User: What chemical problem does this site pose for a nanobody?

Advisor: The target, a lysozyme inhibitor LprI-like N-terminal domain-containing protein from Hyphomicrobiales, presents helices on which aromatic and aliphatic side chains lie among charged ones. A binder must cover the greasy patches without burying charges that have no partner.

User: These are the sequences.

Target: MDRCASRQYWAADAELNQVYKQVMAAMQPKDQDALRQAQRAWIRNRDQQCTASSKPAEGGSMQPLLIINCVTQWTISRTAELKKMMPPSGK

Starting nanobody: QVQLVETGGGLVQAGGSLRLSCVASGGTSDIYAMGWFRQAPGKERDFVAGILFRWDVTYYQDSVKGRFTISRDNAKNTVYLQMNSLKPEDTAVYYCKAGPTYPSPSTDDFEVWGRGTLVTVSS

Computed backbone of the complex, before any changes:
């Protein structure tokens, strides 16, 4: 279980970075700064929310699993949001 | 650009111990996570251990739990892998990976790998 969850985090993180780069490359410089700031804010919010959601298991052996799963799920969801900012494949 | 250098690999007999180090340099203030992966001959690169810097949460592949410990030294941007009770199946090239953090003005890409360090465990 931990092996799957840990590998899912790194895979989700790699995909987010790839999609983020693609969206950035499609933007004008003024819009790039806005996306960079939005991404920084999203990371802070994810970390705050995953800290809060792991609090019932604070000090227990389950807390690390709750944190890594929460971060992974937020990362997958953000990737989907960023993909909506990309134009469809041109025809 | 973040660069990672692994050290501490070598030849050790089964049951022995090694301590790997991964030193990060260049633009390191935004590193969010670091981890160790390994690739045995003929196999894919596989996760070993990781640490999320915000919480100091550590997590491990099941086969190394209780034998390996990941830790970090914030003052030196260094992550360690203490490997105890080594087995021949731990033989592999060990890679350090840095994970994404807040995007910075200097880089939007934090998927960074080291060059690897060979660990050989003999029977």
């Amino acid at each position: 279980m931990d092996r799957c969850a840990s590998r899912q985090y790194w895979a989700a993180d790699a995909e987010l970075n790839q999609v983020y780069k693609q969206v950035m490359a499609a933007m004008q410089p003024k819009d790039q700064d806005a996306l960079r700031q939005a991404q920084r804010a999203w990371i802070r919010n994810r970390d705050q929310q995953c800290t809060a959601s792991s609090k019932p298991a604070e000090g227990g052996s389950m807390q690390p699993l709750l944190i890594i799963n929460c971060v992974t799920q937020w990362t997958i969801s953000r990737t989907a949001e960023l993909k909506k900012m990309m134009p469809p494949s041109g025809k | 650009q973040v660069q990672l250098v692994e050290t501490g690999g070598g030849l050790v007999q089964a049951g022995g111990s090694l301590r790997l180090s991964c030193v990060a340099s260049g633009g390191t203030s935004d590193i969010y996570a670091m981890g160790w992966f390994r690739q045995a001959p003929g196999k894919e690169r596989d996760f070993v251990a990781g640490i999320l810097f915000r919480w100091d949460v550590t997590y491990y592949q099941d086969s190394v739990k209780g034998r390996f410990t990941i830790s970090r030294d914030n003052a030196k941007n260094t992550v360690y892998l203490q490997m105890n009770s080594l087995k021949p199946e731990d033989t592999a090239v060990y890679y350090c990976k840095a994970g994404p953090t807040y995007p910075s003005p200097s880089t939007d890409d934090f998927e960074v790998w080291g060059r690897g360090t060979l660990v050989t465990v003999s029977s």

Where do they meet?

Advisor: Numbering runs sequentially along each chain, without an antibody scheme. The binder's CDR1 touches the target's W10, R46 and D47, its framework also meets W10, CDR2 covers the patch around I67 and I68, and CDR3 reaches from D13 to I43. Every structure and effect on binding here is a model's prediction, with nothing measured.

User: Trial 1 changes the binder's Y to I at position 32, R to A at 54 and Y to R at 102. What happens?

Advisor: It is predicted to bind much more weakly. The mutations remove Y32's hydrogen bonds to the target's R46 and D47, R54's contact with D47, and the ring lying against R40 and I43. No reliable pose emerges, and the start remains the working design.

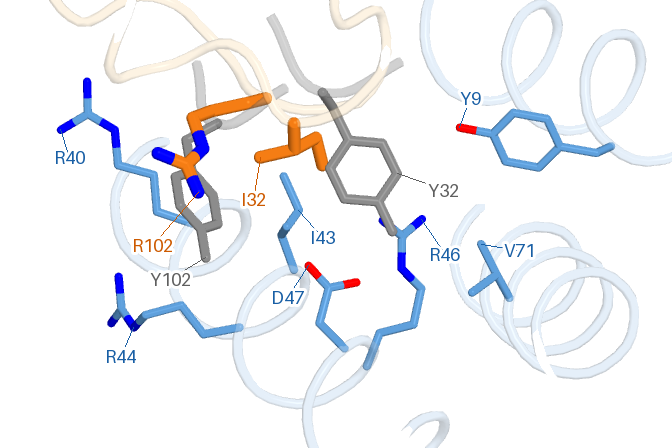
Y to R at 102 and Y to I at 32 near target R40, I43 and D47, with old side chains gray, new ones orange and target residues blue. Dashes in these pictures mark polar contacts in a single prediction; the description keeps to bonds found in a majority of the models.

User: Trial 2 makes W to G at 55, V to L at 57 and G to M at 99.

Advisor: It ranks far lower, with no dependable placement. The binder's W55 covers the target's D47, I67 and V71 and hydrogen-bonds to T51, which a glycine side chain cannot do. That loss may matter, though the other mutations also add bulk near target P64 and W10.

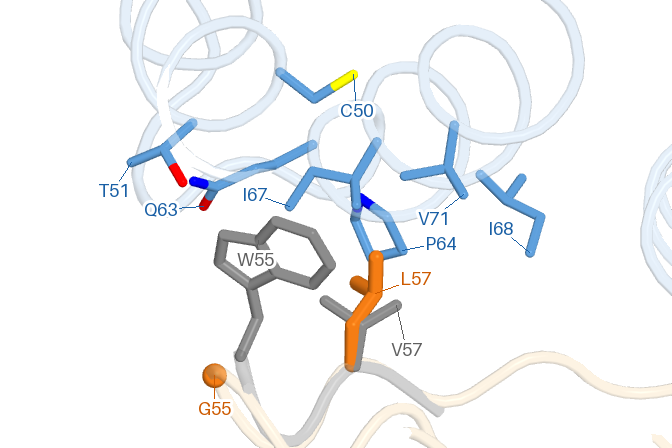
W to G at 55 and V to L at 57, laid onto the earlier pose near target T51, P64 and I67.

User: What about trial 3, with L to I at 52, R to Q at 54 and S to G at 104?

Advisor: Predicted binding is greatly reduced, and the model cannot settle on a pose. Isoleucine branches closer to the backbone than leucine, perhaps spoiling the fit against the target's Y9 and I68. Glutamine also removes a positive charge beside target D47.

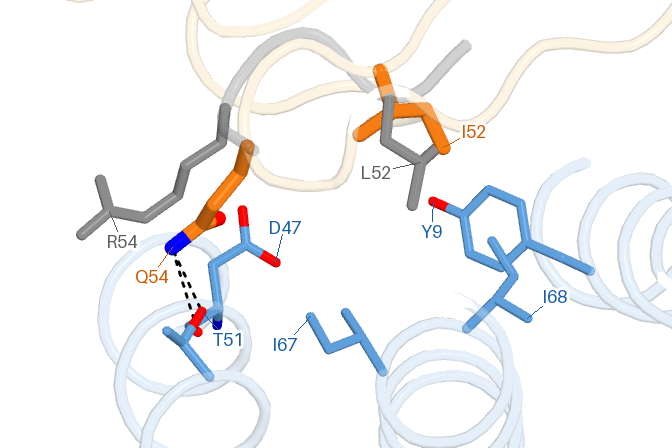
R to Q at 54 and L to I at 52 near target Y9, D47 and I68.

User: Trial 4 pairs W to D at 55 with Y to R at 102.

Advisor: It ranks about the same, so the working design stays. The pose is different, however: binder D55 hydrogen-bonds to the target's R3 and S6, while binder R102 only grazes P64 and I67. A similar rank therefore says little about whether aspartate suits tryptophan's original site.

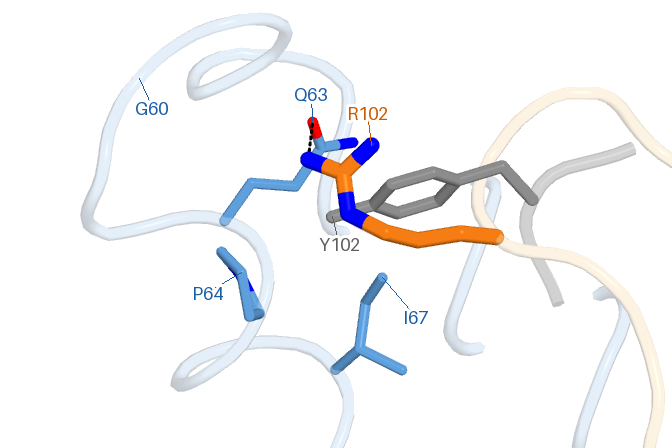
Y to R at 102 near target P64 and I67, with the old binder laid onto the new pose.

User: And trial 5, A to S at 98 with D to F at 108?

Advisor: Predicted binding is essentially unchanged, and neither mutation is kept. Position 98 loses a faint contact with the target's W10, and the new phenylalanine merely brushes target K21, apparently burying too little to help.

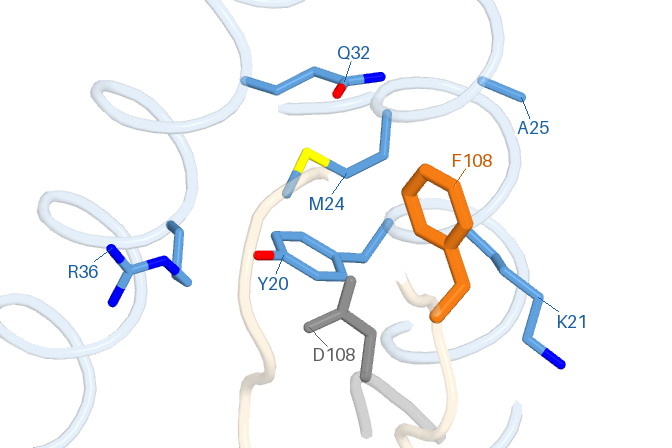
D to F at 108 near target K21 and M24.

User: Trial 6 has Y to D at 32, L to K at 52 and A to V at 98.

Advisor: It is less likely to bind, by the model, and has no trustworthy pose. In the working pose, aspartate would face the target's acidic D47, and lysine would bring charge against Y9 and I68. Either could be unfavorable.

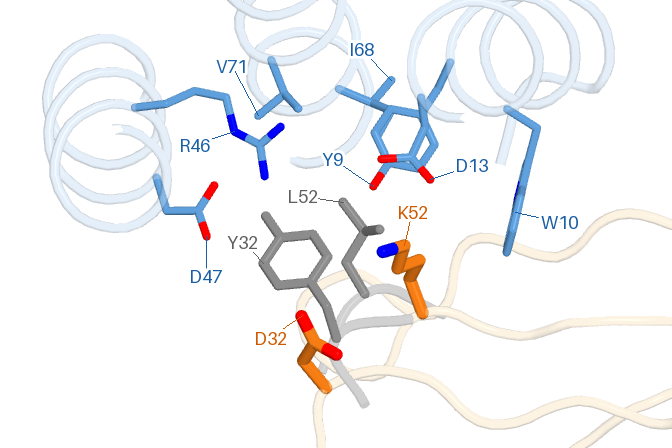
L to K at 52 and Y to D at 32 near target Y9, D47 and I68.

User: Trial 7 makes R to K at 54 and P to E at 100.

Advisor: It is predicted to bind much more tightly and becomes the working design. Lysine keeps the contact with target D47, while glutamate gives up proline's contacts with D13 and N17. The gains lie elsewhere: binder Y32 hydrogen-bonds to target D13, binder D109 to N17, and binder D108 meets M24. Removing proline may let CDR3 rearrange, but neither mutation is tested alone.

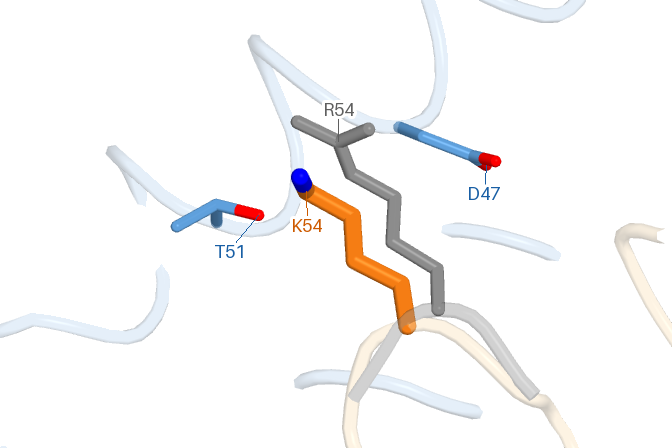
R to K at 54 beside target D47 and T51.

User: Trial 8 changes W to L at 55 and D to M at 108.

Advisor: Predicted binding falls sharply, leaving no credible pose. Leucine can match neither tryptophan's broad cover, now including the target's C50, nor its hydrogen bond to T51. Methionine cannot form the salt bridge that binder D108 now makes with target R36.

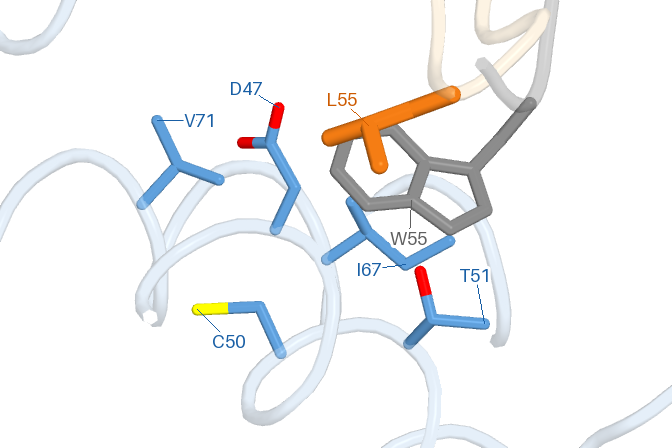
W to L at 55 near target C50, T51, I67 and V71.

User: How does trial 9 fare, with K to S at 54, V to S at 57 and Y to Q at 102?

Advisor: It ranks higher, and all three mutations carry forward. Binder S54 adds a hydrogen bond to target D47, suggesting that a neutral donor can serve there. Binder S57 keeps target P64 but releases I67, and binder Q102 still rests against R40. The binder's Y59 also gains a hydrogen bond to the target's P64 backbone.

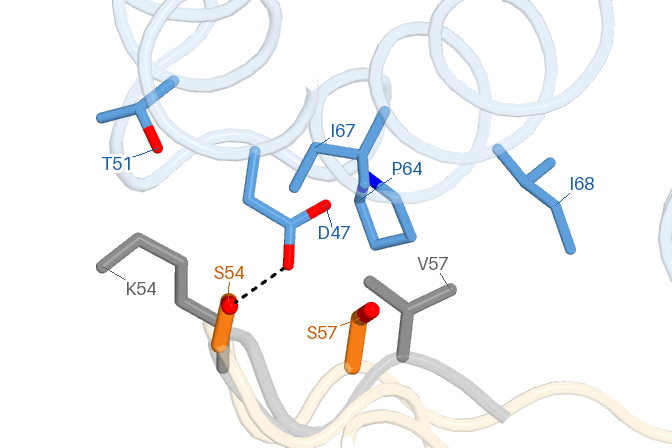
V to S at 57 and K to S at 54 near target D47, P64 and I67.

User: Trial 10 combines L to K at 52, D to E at 108, D to N at 109 and F to Y at 110.

Advisor: It is far less likely to bind, by the model, and its placement is uncertain. Lysine again puts charge by the target's Y9. The CDR3 mutations look mild, but they alter the salt-bridge partners of target R36 and K21 and the ring against Y20, Q39 and I43.

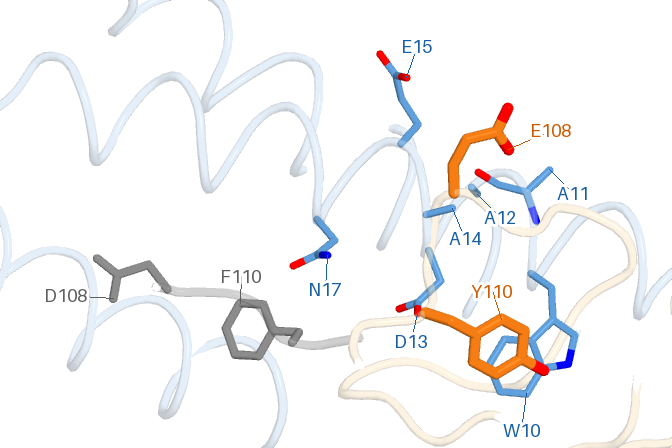
D to E at 108 and F to Y at 110, laid onto the earlier pose near target D13, A14 and N17.

User: Trial 11 makes G to L at 35 and P to R at 103.

Advisor: It ranks much lower. Binder R103 gains a backbone hydrogen bond with target R36, but the pose shifts, separating binder A33 from target W10 and binder Q102 from R40. Leucine makes no lasting target contact, so its bulk may act by disturbing the nanobody.

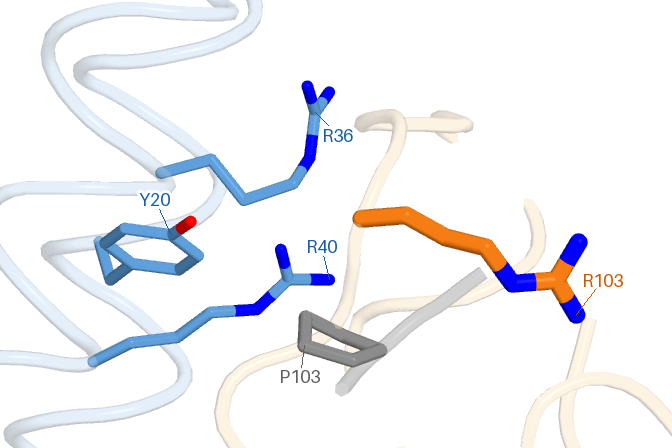
P to R at 103 near target Y20, R36 and R40.

User: Trial 12 brings Y to R at 32, S to N at 54, E to H at 100 and F to N at 110.

Advisor: Predicted binding is improved, making this the working design. In a shifted pose, binder R32 forms a salt bridge with target D47, and binder N54 touches D47 without serine's hydrogen bond. Binder H100 lies against target Q39, W42 and I43, partly replacing F110's contacts, while binder N110 hydrogen-bonds to K21. Better pairing of charged and polar groups may explain the gain, but no single mutation can be credited.

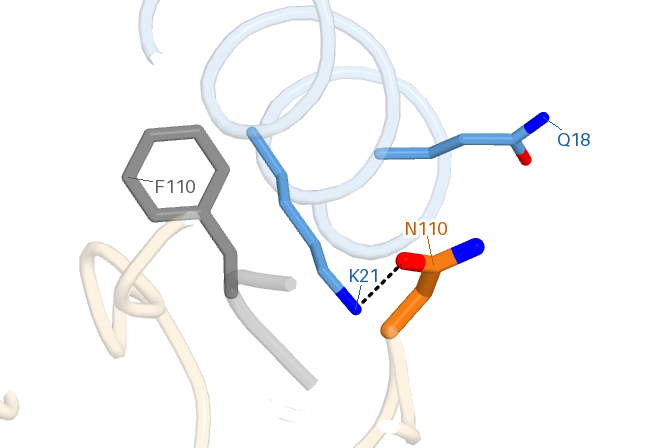
F to N at 110 near target Q18 and K21, with the old binder laid onto the new pose.

User: Trial 13 has L to V at 52, H to W at 100, P to N at 105 and D to G at 108.

Advisor: It is predicted to bind far more weakly. Tryptophan reaches the target's L16, N17 and Y20 but leaves W42, and may displace binder Q102, which loses target Y20 and Q39. The shorter valine loses target Y9, and asparagine abandons proline's contacts with M24 and A25.

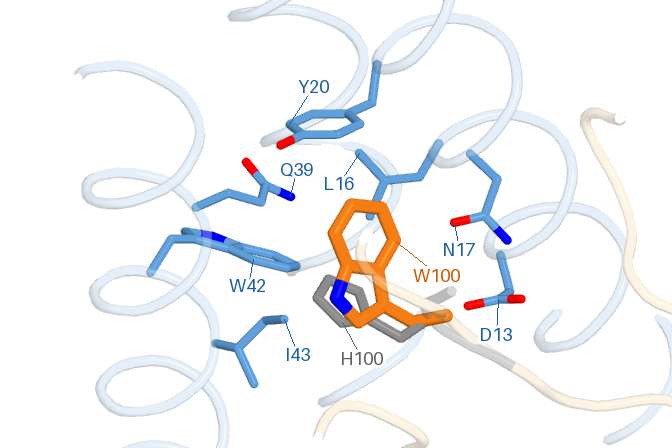
H to W at 100 among target L16, Y20, Q39 and W42.

User: What of trial 14, with D to E at 30, M to Y at 34 and Y to W at 59?

Advisor: It ranks far lower. Glutamate preserves the salt bridge to target R40, and position 34 still only skims W10. The clearest loss is at 59, where tryptophan keeps target I68 but loses D2 and P64, including the backbone hydrogen bond.

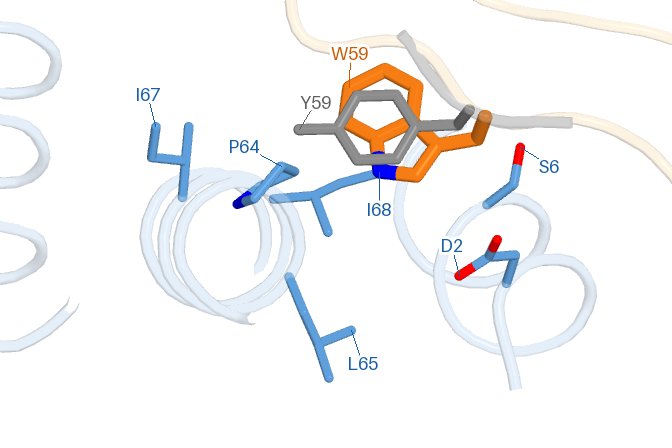
Y to W at 59 near target D2, P64 and I68.

User: Trial 15 makes G to A at 35, A to S at 98 and S to G at 104.

Advisor: Predicted binding is reduced. Alanine at 35 gains contact with the target's W10, yet binder D30 and R32 lose their salt bridges to target R40 and D47. The contacts do not reveal how such small mutations cause this.

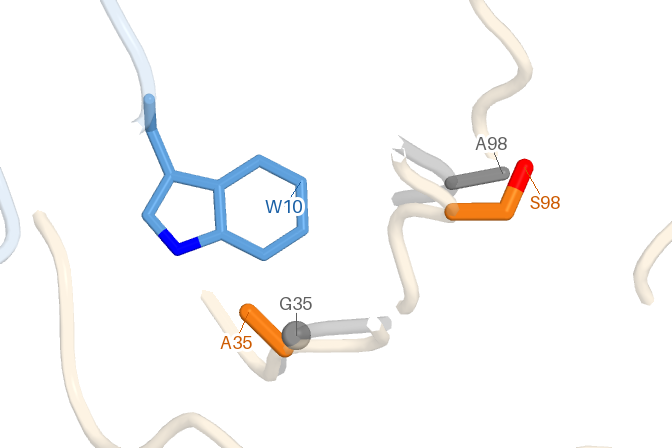
A to S at 98 and G to A at 35 beside target W10.

User: Trial 16 changes R to S at 32, Y to F at 59 and P to F at 105.

Advisor: The model finds it much less likely to bind. Serine loses the salt bridge to target D47. Phenylalanine at 59, lacking a hydroxyl, loses the hydrogen bond to target P64, and the one at 105 hardly reaches M24 and A25.

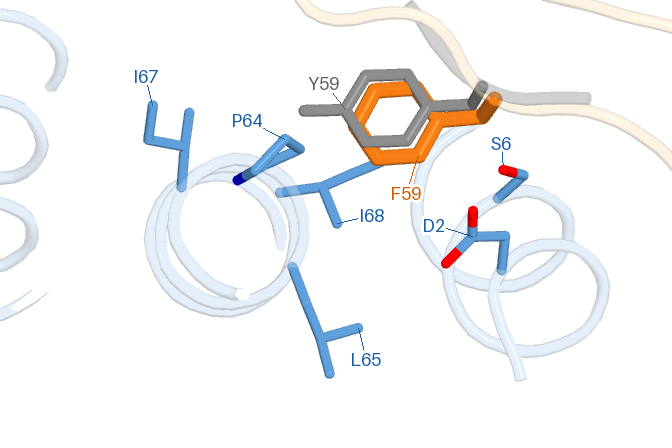
Y to F at 59 near target D2, P64 and I68.

User: Which design is best overall?

Advisor: The working design from trial 12 ranks far above the start, with a confidently modelled interface. It carries Y to R at 32, R to N at 54, V to S at 57, P to H at 100, Y to Q at 102 and F to N at 110.

Final sequence: QVQLVETGGGLVQAGGSLRLSCVASGGTSDIRAMGWFRQAPGKERDFVAGILFNWDSTYYQDSVKGRFTISRDNAKNTVYLQMNSLKPEDTAVYYCKAGHTQPSPSTDDNEVWGRGTLVTVSS

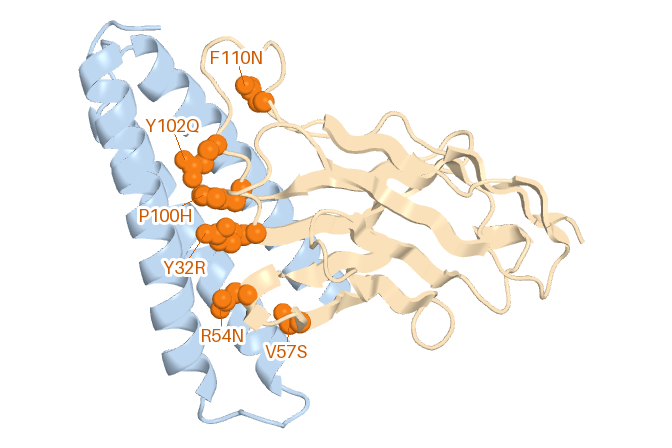
The final complex, with the target pale blue, the binder pale orange and side chains differing from the start as orange spheres.

User: What does this target want from a binder?

Advisor: The predictions favor a hydrophobic center ringed by polar partners, though grouped mutations make each preference an inference. The binder's A33, F37, F47 and K97 surround the target's W10. In CDR2, leucine at 52 fits target Y9 and I68, tryptophan at 55 covers I67 and V71 while bonding to T51, and tyrosine at 59 bonds to the P64 backbone. Position 54 accepts several polar side chains beside target D47.

Around the rim, binder R32 pairs with target D47, D30 with R40, D46 with R3 and R7, and K65 with D2. In CDR3, the favored arrangement puts histidine at 100 against target W42 and I43, glutamine at 102 by Y20, proline at 105 on M24 and A25, and asparagine at 110 by K21.

The predictions argue against charge or altered shape at 52, shrinking 55 in this pose, swapping the ring at 59, and adding bulk at 35 merely because it lies near the target's W10.